# Exploring a minibinder for a DNA alkylation repair enzyme

Our target is a DNA alkylation repair enzyme from Bacillota, or possibly one domain of it. The site combines helices, rich in aromatic side chains, with loops that carry charged ones.

Target sequence: MNDDNLVERIADKNFNVNEFVKAVLDDENIRGEVIKQLLTNNDIMVYYHCYYIISKASEKKPELFYKYWNNFVSLLEHKNSYHRNIGLTIIANLTKIDEDNLFSSIFQKYIEHFNDDKFMTAQCFVQSMKKVIRNKKQYEKKIIDLLLDIDKICTYREKQKELLKSDIIEVLDEVYKSTKYKDIIVEFIRKQCNSLSPKTKKKARFFLAKHDL

Our first baseline is a 64-residue minibinder with two helices: MEKSREELEEELDELEQAMQKIFEEYHEVLEQGDGDKEKIDKLYRKFMKLLSRYERVEKEKERQ

Predicted structure:
Amino acid sequence: MNDDNLVERIADKNFNVNEFVKAVLDDENIRGEVIKQLLTNNDIMVYYHCYYIISKASEKKPELFYKYWNNFVSLLEHKNSYHRNIGLTIIANLTKIDEDNLFSSIFQKYIEHFNDDKFMTAQCFVQSMKKVIRNKKQYEKKIIDLLLDIDKICTYREKQKELLKSDIIEVLDEVYKSTKYKDIIVEFIRKQCNSLSPKTKKKARFFLAKHDL
Amino acid sequence: MEKSREELEEELDELEQAMQKIFEEYHEVLEQGDGDKEKIDKLYRKFMKLLSRYERVEKEKERQ
């Protein structure tokens, strides 16, 4: 890949994400430059395209990105919610190979995004819990208890909280067959059959039907 | 009539979700690599229009 005008090519509206994913996986210098642009470029076309590249690449070979852990952690406190979403997503990808257990030191900071200032980031947090539970089984109970306590923890508007429960149901569905906390999950799901959110109500009913409940 | 702070915040939340959905669709089309430039152009323009509206609403909220 020719990288003489890398930033211009990344910002192109005809941007080729697969070409860049391959380049980032194959070339450490291109990888470092794309990560630099993700962290420092304020143009949304640049940093969001970088995000798509790094998110896909870190899902495939997370070991190549683990040395940047602290840089991604710094995004969790960014003033811009899109950057906080990026941090949440990439950190979740890296939990797959977190051999040094770096996640334990940031766990509290990570879960605080369940009540982030921006609702969109809370949605990103909940969606990220699928990977975190899968990769860090020791947090399963804490995460389930957290998610089930949404009405106490989250300060969003009623409509938003009811909608967020649809994302919670997806996480609970991911773990349901293997978890030993089935009873408290089912109790939560049954309450959502009366949700003000049509999406949450539908997902709750599908969950119960899927698991013969 | 001037919108309340709560109405502006709700509009920002809706715009953020719409922008994210459009940007995801835009990237899905780019990833397919089938060269559908007309669809790419349409999604890009729709995203930029939403972004412009988002910035305007955000400034109005901060003014209050």
């Amino acid at each position: 890949m020719n990288d003489d005008n890398l930033v211009e090519r990344i910002a192109d509206k005809n941007f080729n994400v697969n070409e860049f994913v391959k380049a980032v996986l194959d070339d450490e210098n291109i990888r470092g430059e794309v990560i630099k642009q993700l962290l420092t470029n304020n143009d949304i076309m640049v940093y969001y395209h970088c995000y798509y590249i790094i998110s896909k690449a870190s899902e495939k070979k997370p070991e190549l990105f683990y040395k940047y852990w602290n840089n991604f952690v710094s995004l969790l406190e960014h003033k811009n919610s899109y950057h906080r979403n990026i941090g949440l997503t990439i950190i979740a990808n890296l939990t797959k190979i977190d051999e040094d257990n770096l996640f334990s030191s940031i766990f509290q900071k990570y879960i605080e995004h369940f009540n982030d200032d921006k609702f969109m980031t809370a949605q990103c947090f909940v969606q990220s819990m699928k990977k975190v539970i899968r990769n860090k089984k020791q947090y399963e109970k804490k995460i389930i208890d957290l998610l089930l306590d949404i009405d106490k923890i989250c300060t969003y508007r009623e409509k938003q909280k009811e909608l967020l429960k649809s994302d919670i149901i997806e996480v609970l569905d991911e773990v349901y067959k293997s978890t030993k906390y089935k009873d408290i999950i089912v109790e939560f799901i049954r309450k959502q059959c009366n949700s003000l959110s049509p999406k949450t109500k539908k997902k709750a009913r599908f969950f119960l039907a899927k698991h013969d409940l | 009539m001037e919108k309340s702070r709560e109405e502006l915040e709700e509009e920002l939340d809706e715009l953020e979700q719409a922008m994210q959905k459009i940007f995801e669709e835009y990237h899905e089309v780019l990833e397919q690599g089938d060269g559908d430039k007309e669809k790419i152009d349409k999604l890009y323009r729709k995203f930029m229009k939403l972004l412009s509206r988002y910035e305007r609403v955000e400034k109005e909220k901060e003014r209050q």

All structures and binding effects here are computed, not measured, and may be mistaken. Each mutant is built on the baseline, the best design so far, and compared with it.

## M19R, Y26N and H27K

We begin with M19R, Y26N and H27K, which together are predicted to weaken binding. In the baseline, binder Y26 hydrogen-bonds to the backbone of target K13, binder H27 lies against target F15, H49 and Y52, and binder M19 only grazes the site. Losing both rings may be the problem, but the mutant has no reliable placement to inspect.

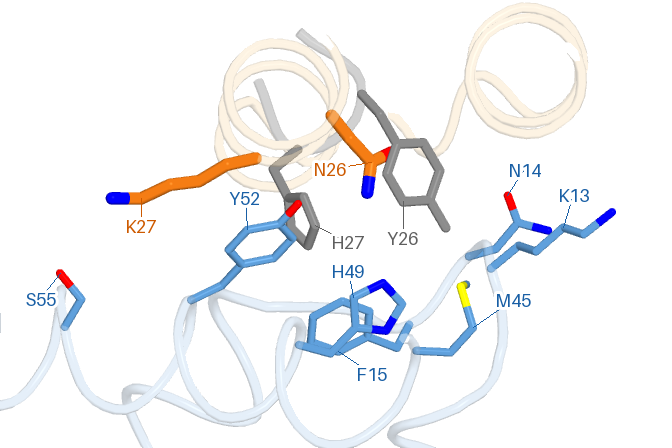
Y26N and H27K near target K13, F15, H49 and Y52, with old side chains gray, new ones orange and target residues blue. These views use one predicted model apiece and draw its polar contacts as dashes; the text counts only contacts that most of the models share.

## E10K, E16M and I40L

This combination is predicted to be severely damaging. Binder E10 normally rests against target R157, and binder E16 forms a salt bridge with target K118; I40 is peripheral. Removing acids beside basic residues is a plausible cause, though the mutant's binding geometry is uncertain.

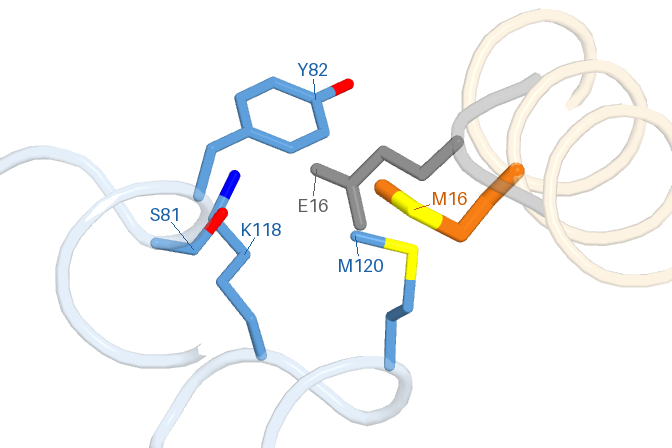
E16M beside target Y82, K118 and M120.

## F23R

On its own, F23R is disfavored by the calculation. Binder F23, in helix 1, sits among target M45, Y48, H49 and Y52. No trustworthy arrangement emerges with arginine, whose charge probably suits this largely nonpolar patch poorly.

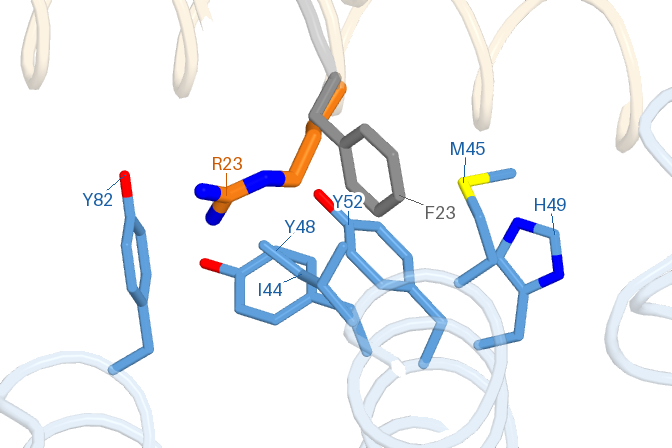
F23R, overlaid on the baseline's pose, among target M45, Y48, H49 and Y52.

## E16Y

E16Y is predicted to weaken binding greatly. Tyrosine cannot reproduce the binder glutamate's salt bridge to target K118, and it is much bulkier. Either could matter, since the model cannot place this mutant with confidence.

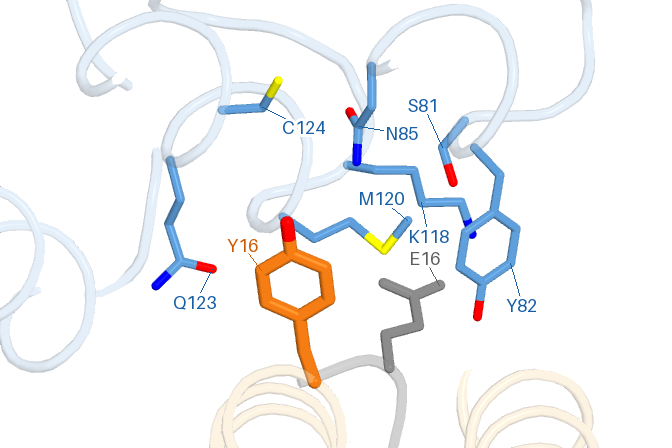
E16Y near target Y82, K118, M120 and Q123.

## E6D, F23Y and L51K

These replacements are predicted to be tolerated, with no real gain. Binder Y23 keeps an aromatic ring in the patch and hydrogen-bonds to target Y48 and H49. Binder K51 reaches target I44, while D6 makes no lasting contact. Losses elsewhere, including the salt bridge from binder D13 to target R157, may offset the additions.

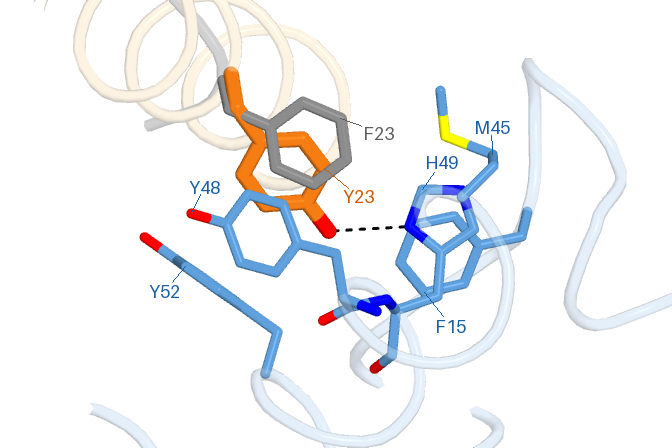
F23Y among target M45, Y48, H49 and Y52.

## E16D

E16D is predicted to strengthen binding greatly. The binder's aspartate keeps the salt bridge to target K118 and the contact with M120, and adds a hydrogen bond to Y82. Binder D13 now pairs with K118 too. Shortening the acid by one carbon seems to let both carboxylates share that lysine. This mutant becomes our baseline.

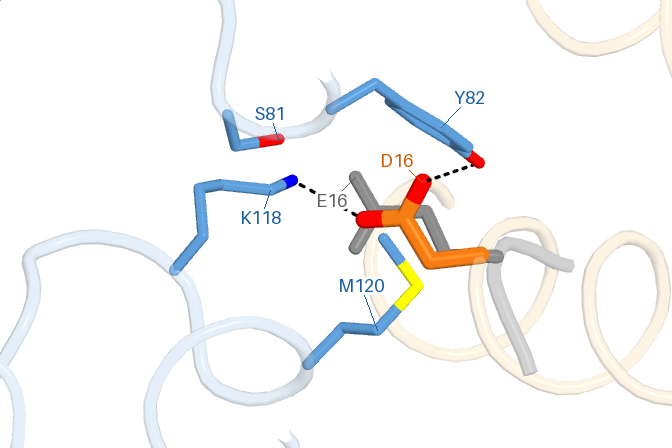
E16D beside target Y82, K118 and M120.

## E6D, H27F and M48K

Together, these are predicted to be advantageous. Binder F27 keeps the histidine's contacts with target F15, H49 and Y52 and adds Y48, as one might expect of a hydrophobic ring among aromatics. Binder D6 gains a backbone-mediated hydrogen bond with target R157, while K48 has no steady partner. Binder D16 loses its hold on target Y82, so that bond appears dispensable. We cannot divide the credit, and all three replacements enter the baseline.

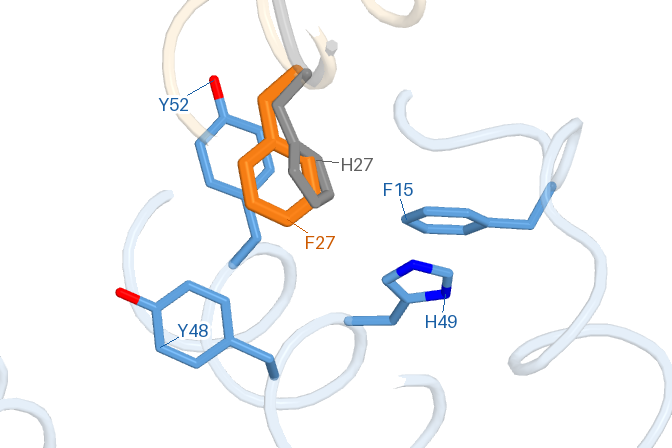
H27F among target F15, Y48, H49 and Y52.

## D16H, L51Y and E55Q

The calculation disfavors this set. Binder H16 still touches target M120, but both its position and binder D13 lose their salt bridges to target K118. Binder Y51 meets target I44, and Q55 stays clear. A new bridge from binder E58 to K118 apparently does not compensate.

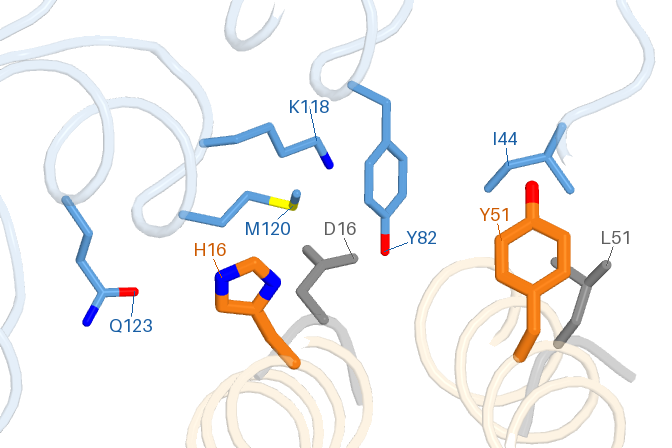
D16H and L51Y with target I44, K118 and M120.

## E10Y, L12Y and Q17L

Here the replacements are predicted to weaken binding. Binder L17 trades glutamine's hydrogen bond with target Q123 for nonpolar contact with F119. Binder Y12 leans on target K118, but Y10 hardly reaches R157, which also loses its bond with binder D6. Hydrophobic contact may be a poor substitute in this polar region.

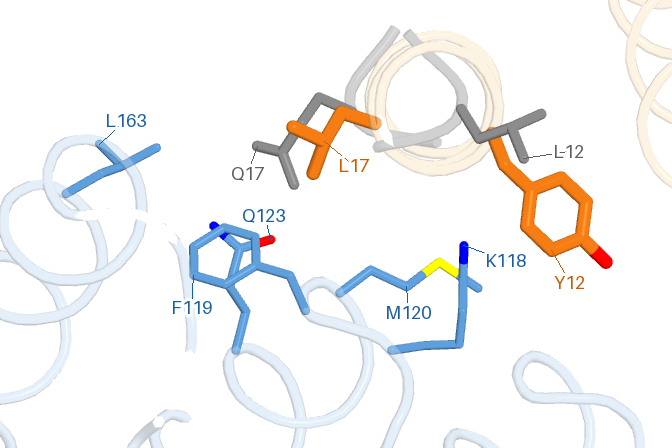
Q17L and L12Y near target K118, F119 and Q123.

## F23Y, L30Q and F47Y

This mutant is predicted to be damaging. Binder Y23 keeps the same neighbors, and Q30 retains leucine's while adding a hydrogen bond to the backbone of target K13. In helix 2, binder Y47 loses target M45 and only brushes I44. Since F23Y appeared in a tolerated mutant earlier, suspicion falls on added polarity at 30 or 47.

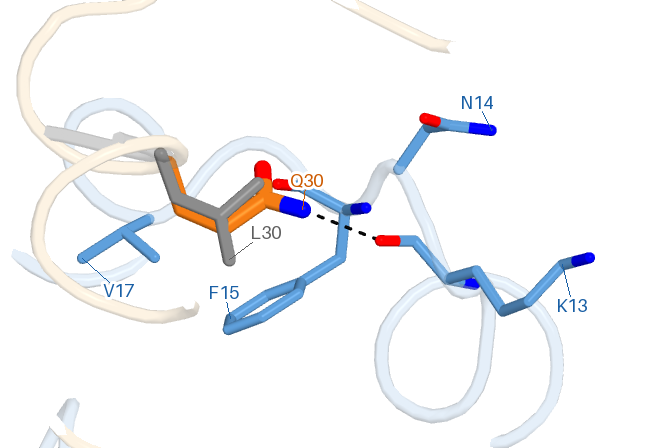
L30Q beside target K13, N14, F15 and V17.

## D16H

Alone, D16H is strongly disfavored by the calculation. The binder's histidine gains a hydrogen bond to target Q123, yet the salt bridges from positions 13 and 16 to target K118 disappear again. With the tyrosine and aspartate results, this suggests that position 16 needs a compact negative charge.

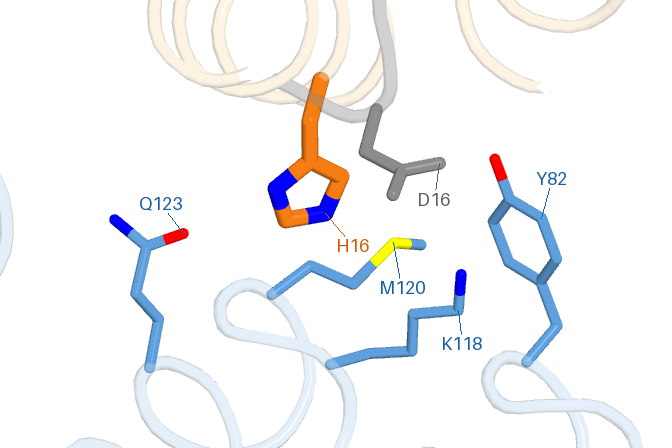
D16H near target K118, M120 and Q123.

## E9M, E10K and Y44W

The calculation is essentially indifferent to these replacements. Binder W44 covers target K13 and M45 as tyrosine did, K10 still lies along target R157, and M9 stays marginal. Binder D13 loses its bridge to target K118 with no net cost. Tolerance of E10K here hints that E16M was the trouble in the earlier combination.

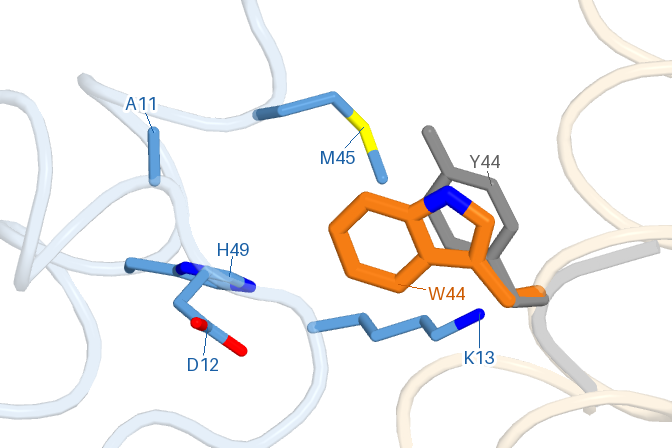
Y44W beside target K13 and M45.

## D6F, F27L and E31N

Binding is predicted to weaken with this trio. Binder L27 loses target H49, and N31 gives up glutamate's salt bridge to target K56 and hydrogen bond to Y52. Binder F6 touches target R157 without the former hydrogen bond. Any of these losses could contribute.

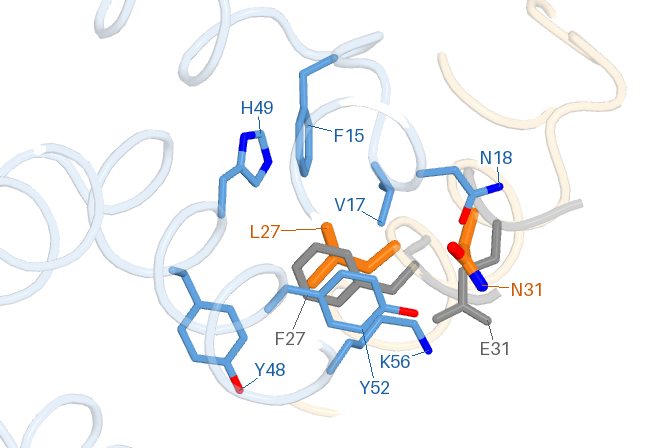
F27L and E31N near target F15, H49, Y52 and K56.

## L51Y

L51Y is predicted to be neutral. The binder's leucine has no steady partner, whereas tyrosine reaches target I44 from helix 2. An extra contact at the rim seems to add little, so we keep leucine.

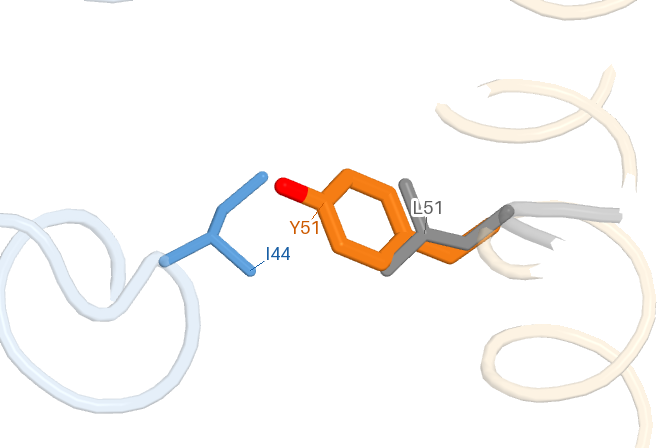
L51Y beside target I44.

## D6N, D13N and K37R

These similar-sized replacements are predicted to be damaging. Binder D13 bridges target K118 and R157 and hydrogen-bonds to Q160; neutral N13 does none of this. Binder N6 loses its bond with R157, while position 37 remains peripheral. Lost negative charge is the likely explanation.

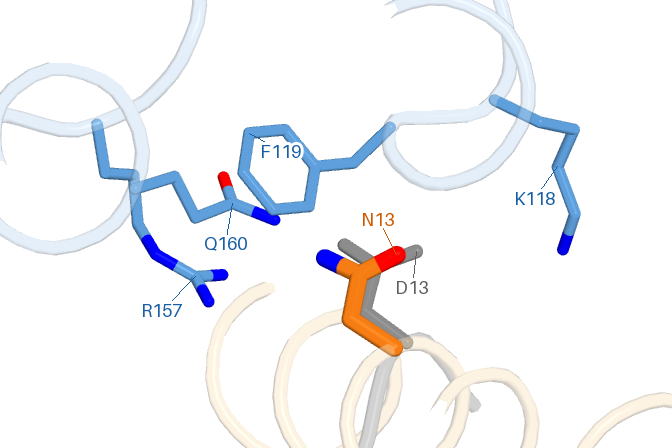
D13N near target K118, R157 and Q160.

## E10D, F27L and Y44R

The calculation heavily disfavors this combination. Binder D10 gains a salt bridge to target R157, but L27 retains only Y52 from the aromatic patch. Binder R44 keeps tyrosine's neighbors while bringing positive charge beside target K13. Both mutants containing F27L fare poorly, which points toward a need for the ring without proving it.

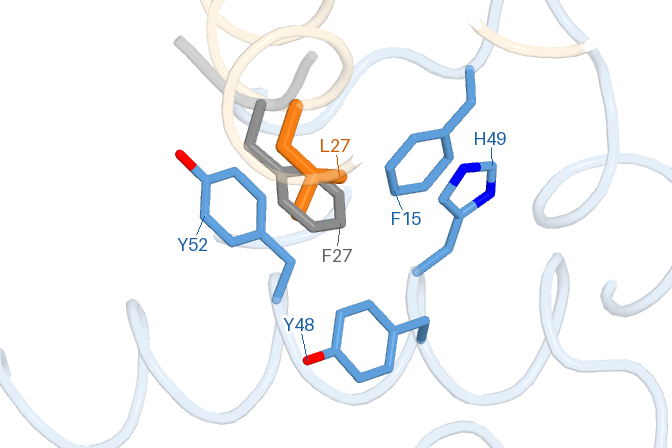
F27L among target F15, Y48, H49 and Y52.

## L12Q

L12Q is predicted to leave binding about unchanged. Either binder side chain merely skims target K118, so polarity probably matters little here. Binder D16 regains its hydrogen bond to target Y82, with no evident benefit.

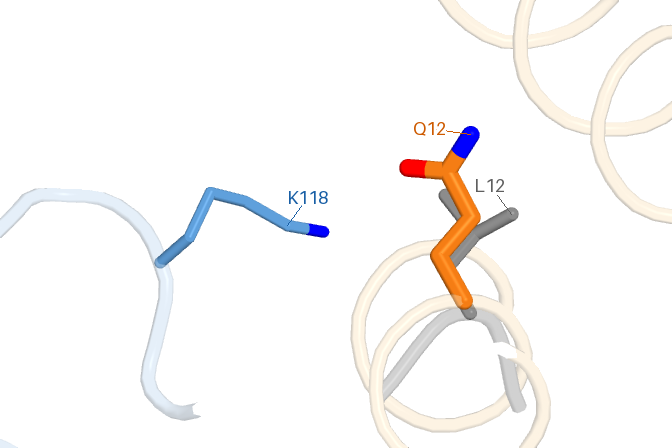
L12Q beside target K118.

## F23M, Y26W and E31Y

These replacements are predicted to be tolerated, without improving on the baseline. Binder M23 keeps phenylalanine's contacts with target I44 and Y48, and W26 preserves the hydrogen bond to the backbone of target K13. Binder Y31 loses the salt bridge to target K56 but lies against V17, N18 and K56, perhaps compensating with surface contact.

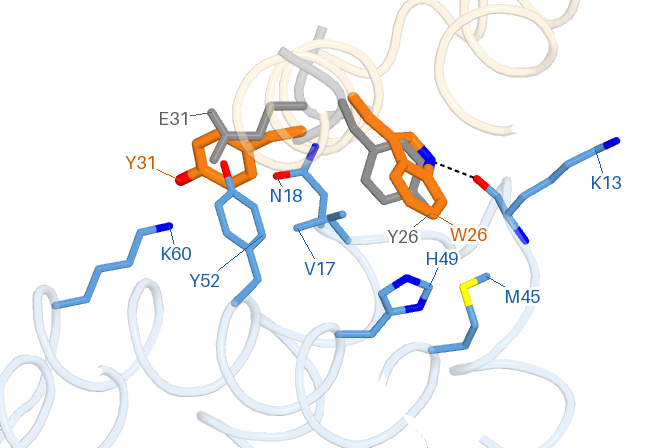
Y26W and E31Y near target K13, V17, H49 and K56.

## E6D, E16D, H27F and M48K together

Our best design carries these four replacements. It is predicted to bind far better than the starting design, with a confidently modelled interface.

Final sequence: MEKSRDELEEELDELDQAMQKIFEEYFEVLEQGDGDKEKIDKLYRKFKKLLSRYERVEKEKERQ

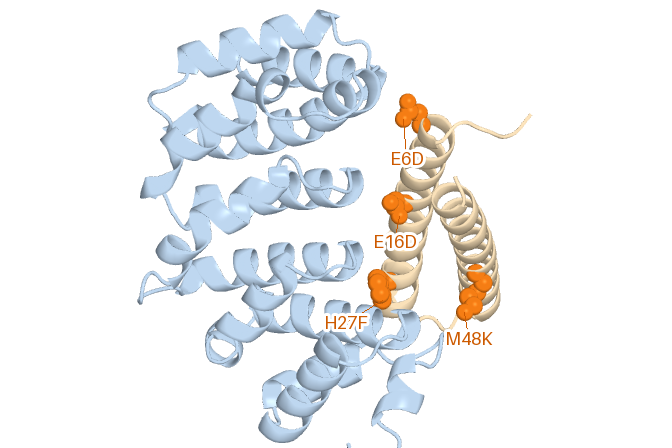
The final complex, with the target pale blue, the binder pale orange and the replaced side chains as orange spheres.

So what does this target want? The predictions favor a first helix that is acidic near one end and hydrophobic farther along. Binder D13 and D16 face target K118, with D13 also reaching R157, and the short acid at 16 has the clearest support. Nearby, binder Q17 and Q20 hydrogen-bond to target Q123 and Y48.

Against the target's aromatic patch, the predictions favor phenylalanine at binder position 27 and a large uncharged residue at 23. Binder position 26 appears to suit an aromatic hydrogen-bond donor, and 31 glutamate or tyrosine. Binder L30 and F47 supply nonpolar contact, while D41 and an aromatic at 44 meet target K13.

The calculation argues against rings at binder position 16 and arginine at 23. Less certainly, because the replacements came in groups, it disfavors neutralizing 13, shrinking 27, and adding polarity at 30 or 47.